A nanobody against a bacterial response regulatory domain

The nanobody covers a surface of helices, strand and adjoining loops on its target, a bacterial response regulatory domain-containing protein. Nonpolar side chains lie among charged and polar ones on this face.

Target sequence: MNIWIVEDDAGYRRNLRMSLELEDGIAVGRVFPSCVEFFEALGEETPPDVVLMDLGLPGMNGIEAIRKLSSETPELKVMVLTVFKEKRNVREAMNAGAAGYLLKESDGPEIIKALQEVFAGVSD

Starting nanobody: QVQLVESGGGLVQAGGSLRLSCTASGRTSDLIVMAWFRQAPGKERDRVSAISEDGSSTWYHDSVKGRFTISRDNAKNTVYLQMNSLKPEDTAVYYCAAIDISSGIYVVNYDYWGQGTQVTVSS

Computed backbone of the complex, before any changes:
Amino acid sequence: MNIWIVEDDAGYRRNLRMSLELEDGIAVGRVFPSCVEFFEALGEETPPDVVLMDLGLPGMNGIEAIRKLSSETPELKVMVLTVFKEKRNVREAMNAGAAGYLLKESDGPEIIKALQEVFAGVSD
Amino acid sequence: QVQLVESGGGLVQAGGSLRLSCTASGRTSDLIVMAWFRQAPGKERDRVSAISEDGSSTWYHDSVKGRFTISRDNAKNTVYLQMNSLKPEDTAVYYCAAIDISSGIYVVNYDYWGQGTQVTVSS
Repeated sequence: MNIWIVEDDAGYRRNLRMSLELEDGIAVGRVFPSCVEFFEALGEETPPDVVLMDLGLPGMNGIEAIRKLSSETPELKVMVLTVFKEKRNVREAMNAGAAGYLLKESDGPEIIKALQEVFAGVSD
Repeated sequence: QVQLVESGGGLVQAGGSLRLSCTASGRTSDLIVMAWFRQAPGKERDRVSAISEDGSSTWYHDSVKGRFTISRDNAKNTVYLQMNSLKPEDTAVYYCAAIDISSGIYVVNYDYWGQGTQVTVSS
């Protein structure tokens, strides 16, 4: 499973990458501080299997980014990883086409399990 | 709890049409995205189409674009899949699925699934 990360906090991004790289079968191919750089790379490179996307990014609205991906790159699965705990944000992200929604307070094992479920498309 | 019940499947000749329905019952106020999946024998379950809560956004698998149309009637808690120009390759069990946000903010994939309805397209 190849993962890209879109997250502007360098410290969190580094710790997240380290946690994910402990899991056999997960590779973090690219990391981006913004949606702009992410979309530029997506237009030039083979897409990842899953993108971990924060909603609190500077510039482009994360919900608009998810909606754009759903229409233009429907095979790419978007997992939201964010500090926003309000049901409104979950509703908007999922309605835009996100495959999952997690909080940044989740530990590495929880994030890995969710990634495996999103990648497999497993219900239940 | 929520129950999803599909109907409208059957046998049809290639080039024909079917309309699938999926009705949600129970506590439905926090069901948001609804989708149709299909599974052919020996294949994995694939998403065919999805529709947002208010119907303003839709998604279609490339293999069905232009032939299938998803819609919903929230007053009836029902989602539809209009399937036109059917091909033998569309033969599968079709499942309705829904995303539920009532129990929290941790969401991975679809929470509720119907039992499925068989669609068979003969040549």

All structures and binding outcomes here are computed predictions, not measurements. Numbering is sequential along each chain, without an antibody scheme. Every edit is made in the nanobody, on the best design so far, called the parent sequence.

Mutant 1. I32V shortens a CDR1 side chain that rests on the target's helical Arg91 and Met94. Predicted affinity turns out higher, and the edit is kept. Val32 retains only Arg91, but binder Glu53 now packs against that arginine and binder Ile101 against target Val90. The smaller residue may let its neighbors settle closer.

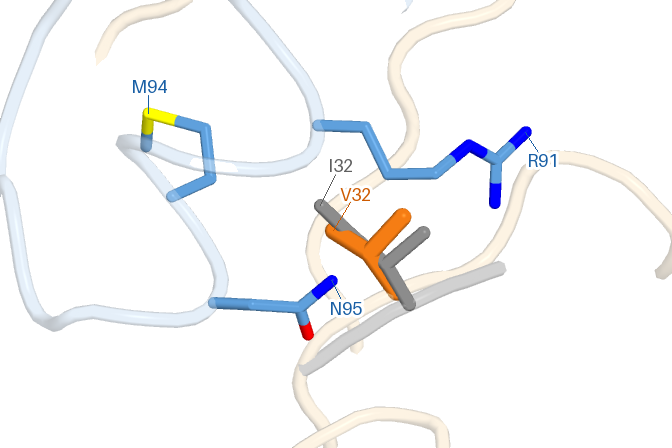
I32V beside target Arg91, Met94 and Asn95, with the old side chain gray, the new orange and target residues blue. Dashes in these pictures mark polar contacts in a single prediction; some don't hold up in repeat predictions, and the text doesn't count them.

Mutant 2. V32I restores isoleucine beside target Arg91, I51W changes a CDR2 residue with no steady contact, and V108I enlarges a CDR3 residue lying on target Ala114, Glu117 and Val118. The mutant is expected to bind more avidly and becomes the parent sequence. The pose shifts: Ile32 spans target Lys87, Val90 and Arg91, Trp51 grazes Asn95, and Ile108 keeps the same partners. Binder Arg47 gains a hydrogen bond to the Met94 backbone, while binder Asp30 loses its salt bridges. Better nonpolar fit may outweigh that loss, though no single edit can be credited.

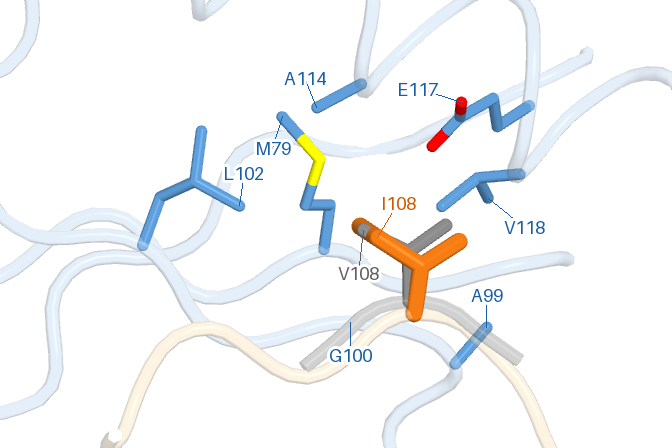
V108I with target Leu102, Ala114, Glu117 and Val118.

Mutant 3. I101V trims a CDR3 residue touching target Lys87. The prediction flags a possible affinity loss, so the parent sequence stands. Valine still meets Lys87, but binder Asn109 loses a hydrogen bond to the target's Gly121 backbone. The local contacts do not explain the result.

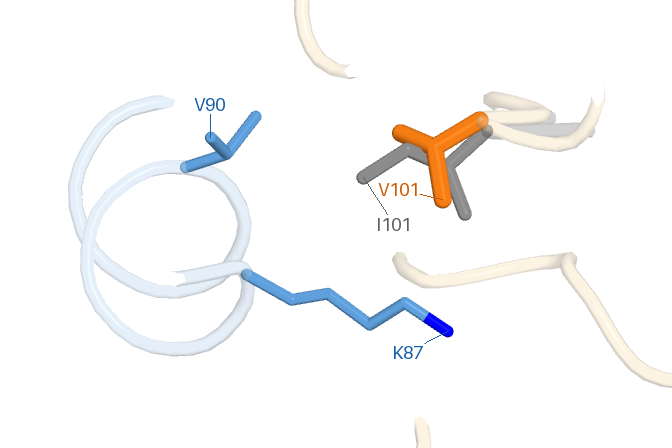
I101V with target Lys87 and Val90.

Mutant 4. In CDR3, Y106N replaces a ring lying on target Leu102, and D111Q neutralizes a residue without a steady partner. The computed binding verdict is favorable, and both are carried forward. Asn106 keeps the Leu102 contact and hydrogen-bonds to target Ser106, Glu110 and the Leu103 backbone; Gln111 only brushes Ser123. A compact amide, able to donate and accept hydrogen bonds, plausibly suits this polar patch, although its effect is not isolated.

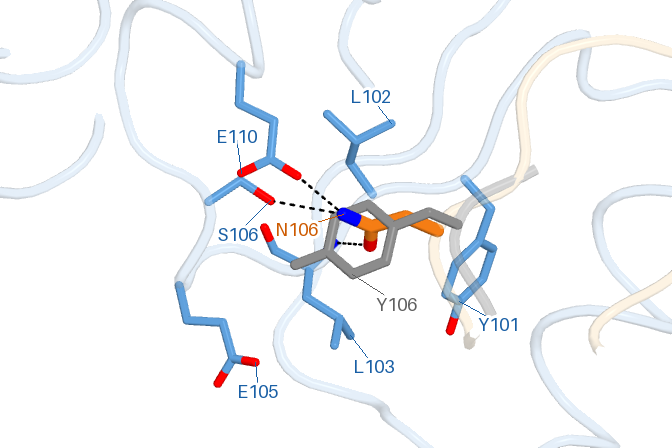
Y106N with target Leu102, Leu103, Ser106 and Glu110.

Mutant 5. I105L reshapes a CDR3 residue nestled among target Lys85, Val90, Tyr101 and Leu103, while N106Y removes the hydrogen-bonding amide. Modelled affinity turns out lower, and neither edit is kept. Leu105 reaches only Lys85 and Val90, and Tyr106 trades the hydrogen bonds for contact with target Ala114. Either loss could be responsible.

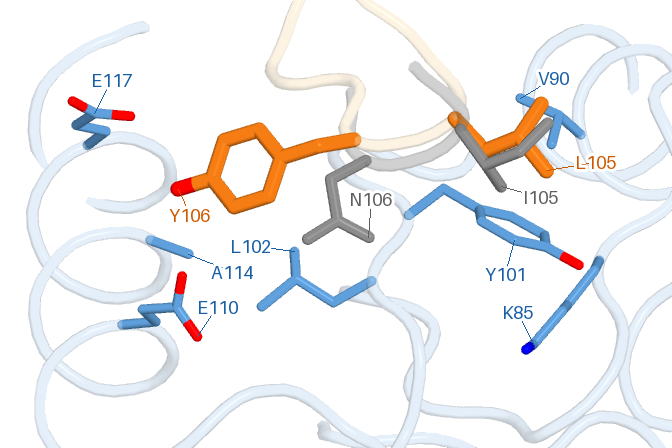
I105L and N106Y with target Lys85, Val90, Tyr101 and Leu102.

Mutant 6. A50N and W51Y alter CDR2 residues that scarcely reach target Asn95. The mutant is expected to bind less avidly and is dropped. Asn50 hydrogen-bonds to Asn95 and Tyr51 stays peripheral, but binder Arg47 leaves the backbone of Met94 and Asn95 for target Ser70. The new bonds may displace better ones.

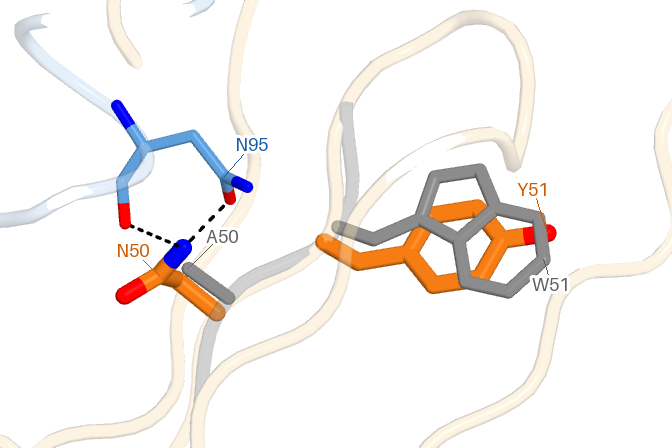
A50N and W51Y with target Asn95.

Mutant 7. V33I in CDR1 and S52Y in CDR2 enlarge residues that each contact target Arg91 and Asn95. The prediction flags a large affinity loss, and the parent sequence stays. Ile33 loses Asn95, while Tyr52 holds both partners. Binder Glu53, Ser57 and Trp59 lose links to Lys87, Asn95 and Ser70 respectively, suggesting that the added bulk unseats CDR2.

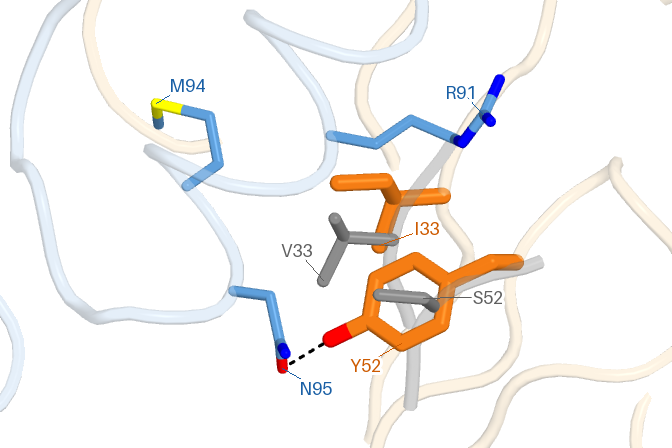
V33I and S52Y with target Arg91, Met94 and Asn95.

Mutant 8. W51H and S57D change CDR2 residues that respectively graze and hydrogen-bond to target Asn95. I105V shortens the residue among target Lys85, Val90, Tyr101 and Leu103, and N109G removes a side chain bonded to the backbone of target Glu117 and Val122. The predicted binding verdict is favorable, and all four enter the parent sequence. His51 remains marginal, Val105 gives up only Tyr101, and Gly109 preserves a main-chain bond to target Ala99. Asp57 engages Asn95 and forms a salt bridge with target Arg67, a plausible but unproven source of the gain.

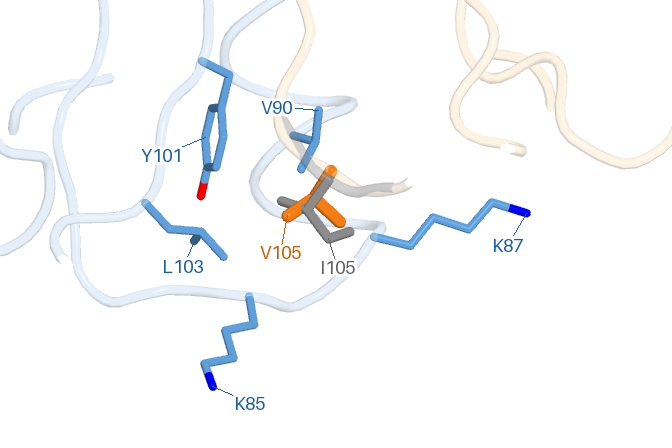
I105V with target Lys85, Val90, Tyr101 and Leu103.

Mutant 9. V105I, N106Y and G109N restore earlier CDR3 residues at positions touching target Val90, Leu102 and Ala99 respectively. Computed affinity turns out far lower, and the edits are discarded. Ile105 and Asn109 keep the same contacts, but Tyr106 forfeits the hydrogen bonds to target Leu103 and Ser106. As in mutant 5, the missing amide is a likely contributor.

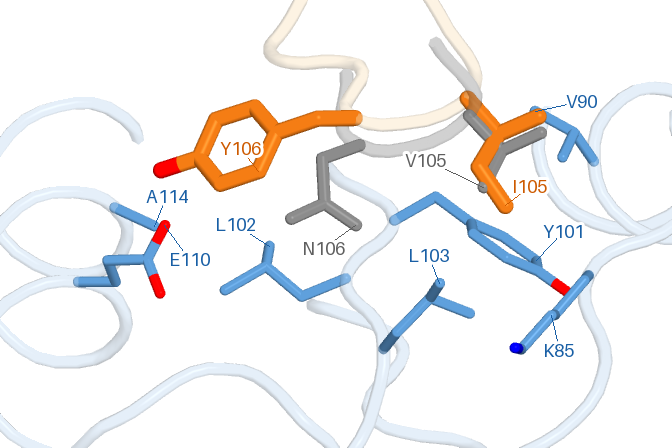
V105I and N106Y with target Val90, Leu102, Leu103 and Glu110.

Mutant 10. S52G strips a side chain from beside target Arg91. In CDR3, I99R, I101L and I108S replace isoleucines lying respectively on target Met94, on Lys87, and on Ala114, Val118 and Ser123. The mutant is expected to bind far less avidly and is set aside. Gly52 hardly meets the target, Leu101 adds Val90, and Arg99 pairs with Asp124. Ser108 bonds to target Glu117 and Asp124 but abandons Ala114 and Val118. The polar gains apparently cannot repay the lost packing.

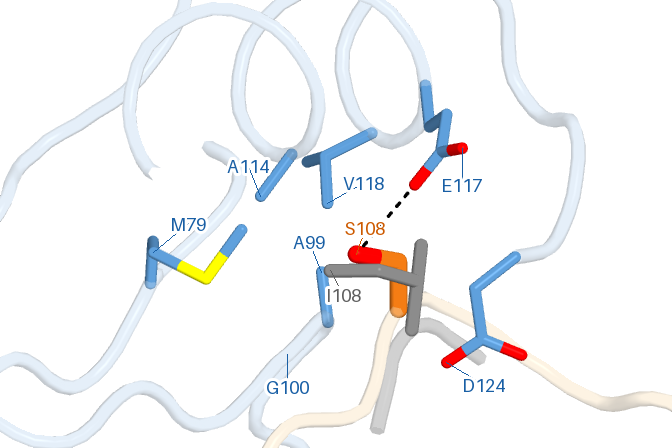
I108S with target Ala114, Glu117, Val118 and Asp124.

Mutant 11. I32V recurs, now shortening a residue that spans target Lys87, Val90 and Arg91. The prediction suggests little change in affinity, and isoleucine stays. Val32 loses Val90 and binder Glu53 loses its Lys87 salt bridge, while binder Ser29 and Val33 gain contacts that may compensate. An edit's value seems to depend on its surroundings.

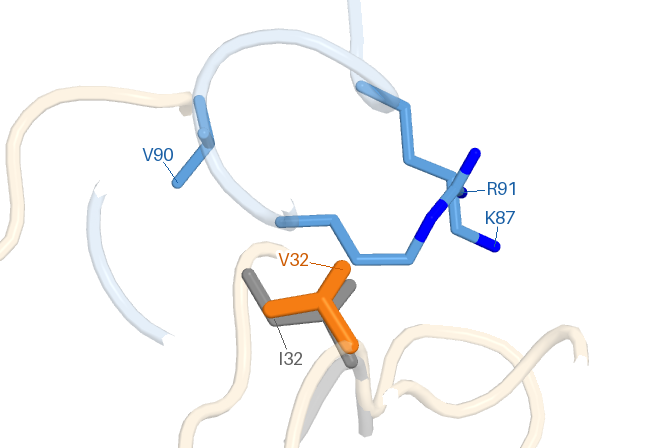
I32V with target Lys87, Val90 and Arg91.

Mutant 12. H51K changes a residue skimming target Asn95, while E53W and D54Q remove CDR2 acids salt-bridged to target Arg91 and, for Glu53, Lys87. The modelled binding verdict is roughly neutral, and the parent sequence remains. Lys51 and Trp53 make only glancing contact, whereas Gln54 hydrogen-bonds to Arg91. Those bonds may substitute, or the salt bridges may be worth little in water.

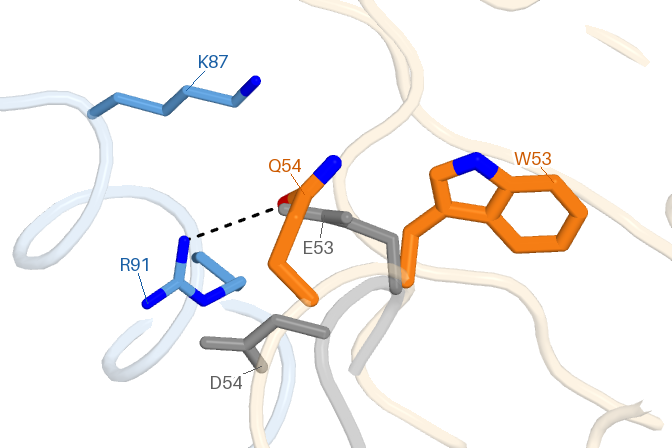
E53W and D54Q with target Lys87 and Arg91.

Mutant 13. V33L enlarges a residue on target Arg91 and Asn95, N106L removes the amide bonded to target Leu103 and Ser106, and V107N makes a CDR3 contact with Met94 polar. Predicted affinity turns out far lower, and none is kept. Leu33 moves from Arg91 to Met94, Leu106 retains only its Leu102 packing, and Asn107 loses Met94 while keeping a main-chain bond to target Tyr101. Reversing the polarity of these CDR3 neighbors probably mismatches both.

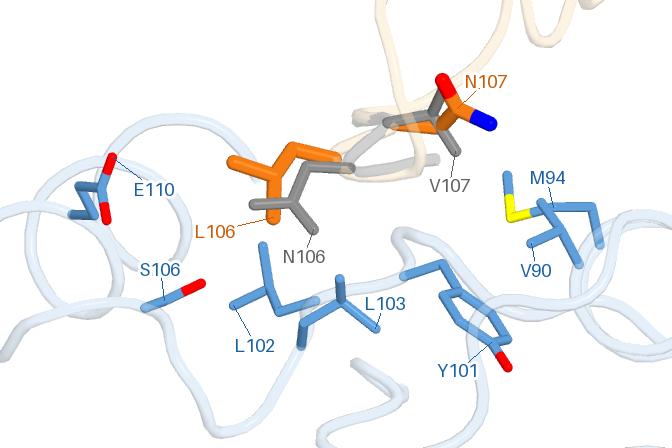
N106L and V107N with target Met94, Tyr101, Leu102 and Ser106.

Mutant 14. D54Y replaces an acid paired with target Arg91. The mutant is expected to bind about as well as the parent sequence, which is retained. Tyr54 merely brushes Arg91, and binder Asp57 loses its links to target Arg67 and Asn95. These salt bridges appear dispensable, though new contact between binder Val33 and Met94 may offset them.

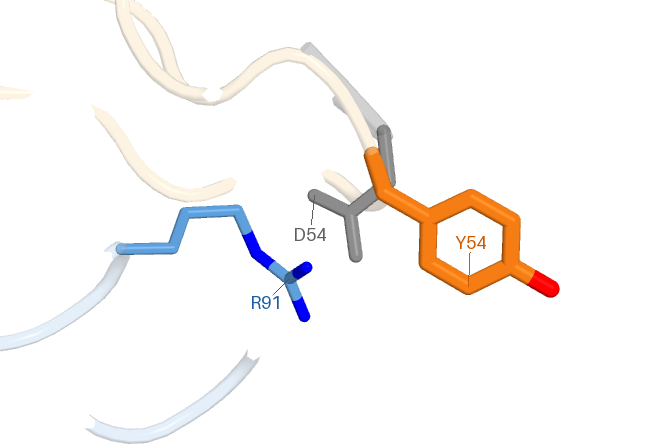
D54Y with target Arg91.

Mutant 15. I32M puts a longer, unbranched chain where isoleucine meets target Lys87, Val90 and Arg91. The prediction flags a large affinity loss, and the edit is rejected. Met32 and binder Glu53 both lose Lys87. Mutant 11 tolerates losing that salt bridge, so methionine's shape or flexibility is the likelier cause.

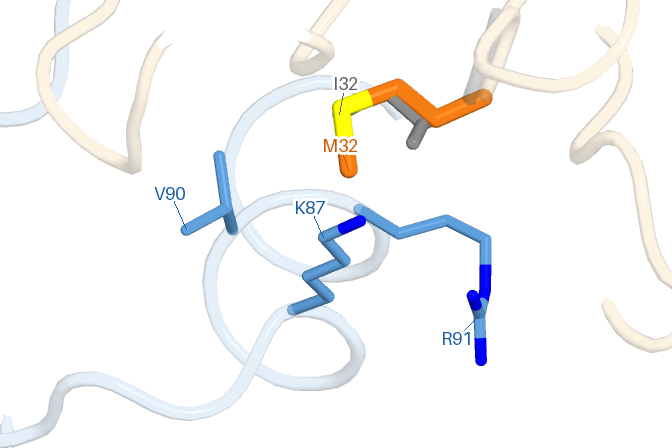
I32M with target Lys87, Val90 and Arg91.

The best design is mutant 8, predicted to bind far better than the starting nanobody, with a confidently modelled interface. Its net edits are I51H, S57D, I105V, Y106N, V108I, N109G and D111Q.

Final sequence: QVQLVESGGGLVQAGGSLRLSCTASGRTSDLIVMAWFRQAPGKERDRVSAHSEDGSDTWYHDSVKGRFTISRDNAKNTVYLQMNSLKPEDTAVYYCAAIDISSGVNVIGYQYWGQGTQVTVSS

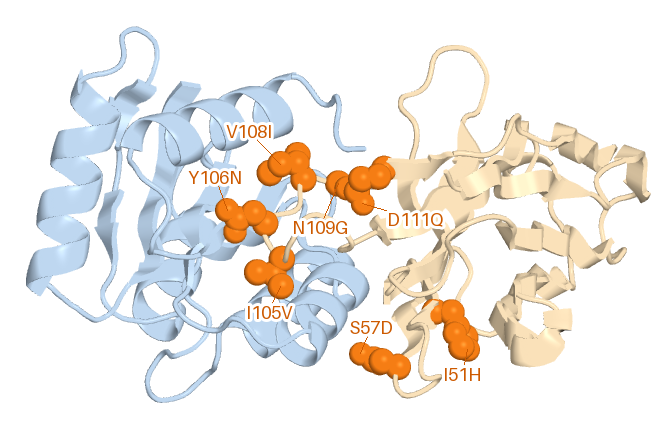
The final complex, with the target pale blue, the binder pale orange and side chains that differ from the start as orange spheres.

Against this target, the predictions favor a CDR3 whose backbone pairs with target Ala99 and Tyr101. They favor branched nonpolar side chains at binder positions 101, 105, 107 and 108, with asparagine at 106 to hydrogen-bond to target Leu103 and Ser106, although most of this evidence comes from combined edits. Facing the target helix from Lys87 to Asn95, they favor isoleucine or valine at binder position 32, small residues at 33, 50 and 52, and framework Arg47 bonded to the target backbone. The binder's acids at 53 and 54 appear replaceable. The changes to avoid are methionine at 32, valine at 101 and, less certainly, added bulk at 33 and 52, loss of the amide at 106, or polar residues at 107 and 108.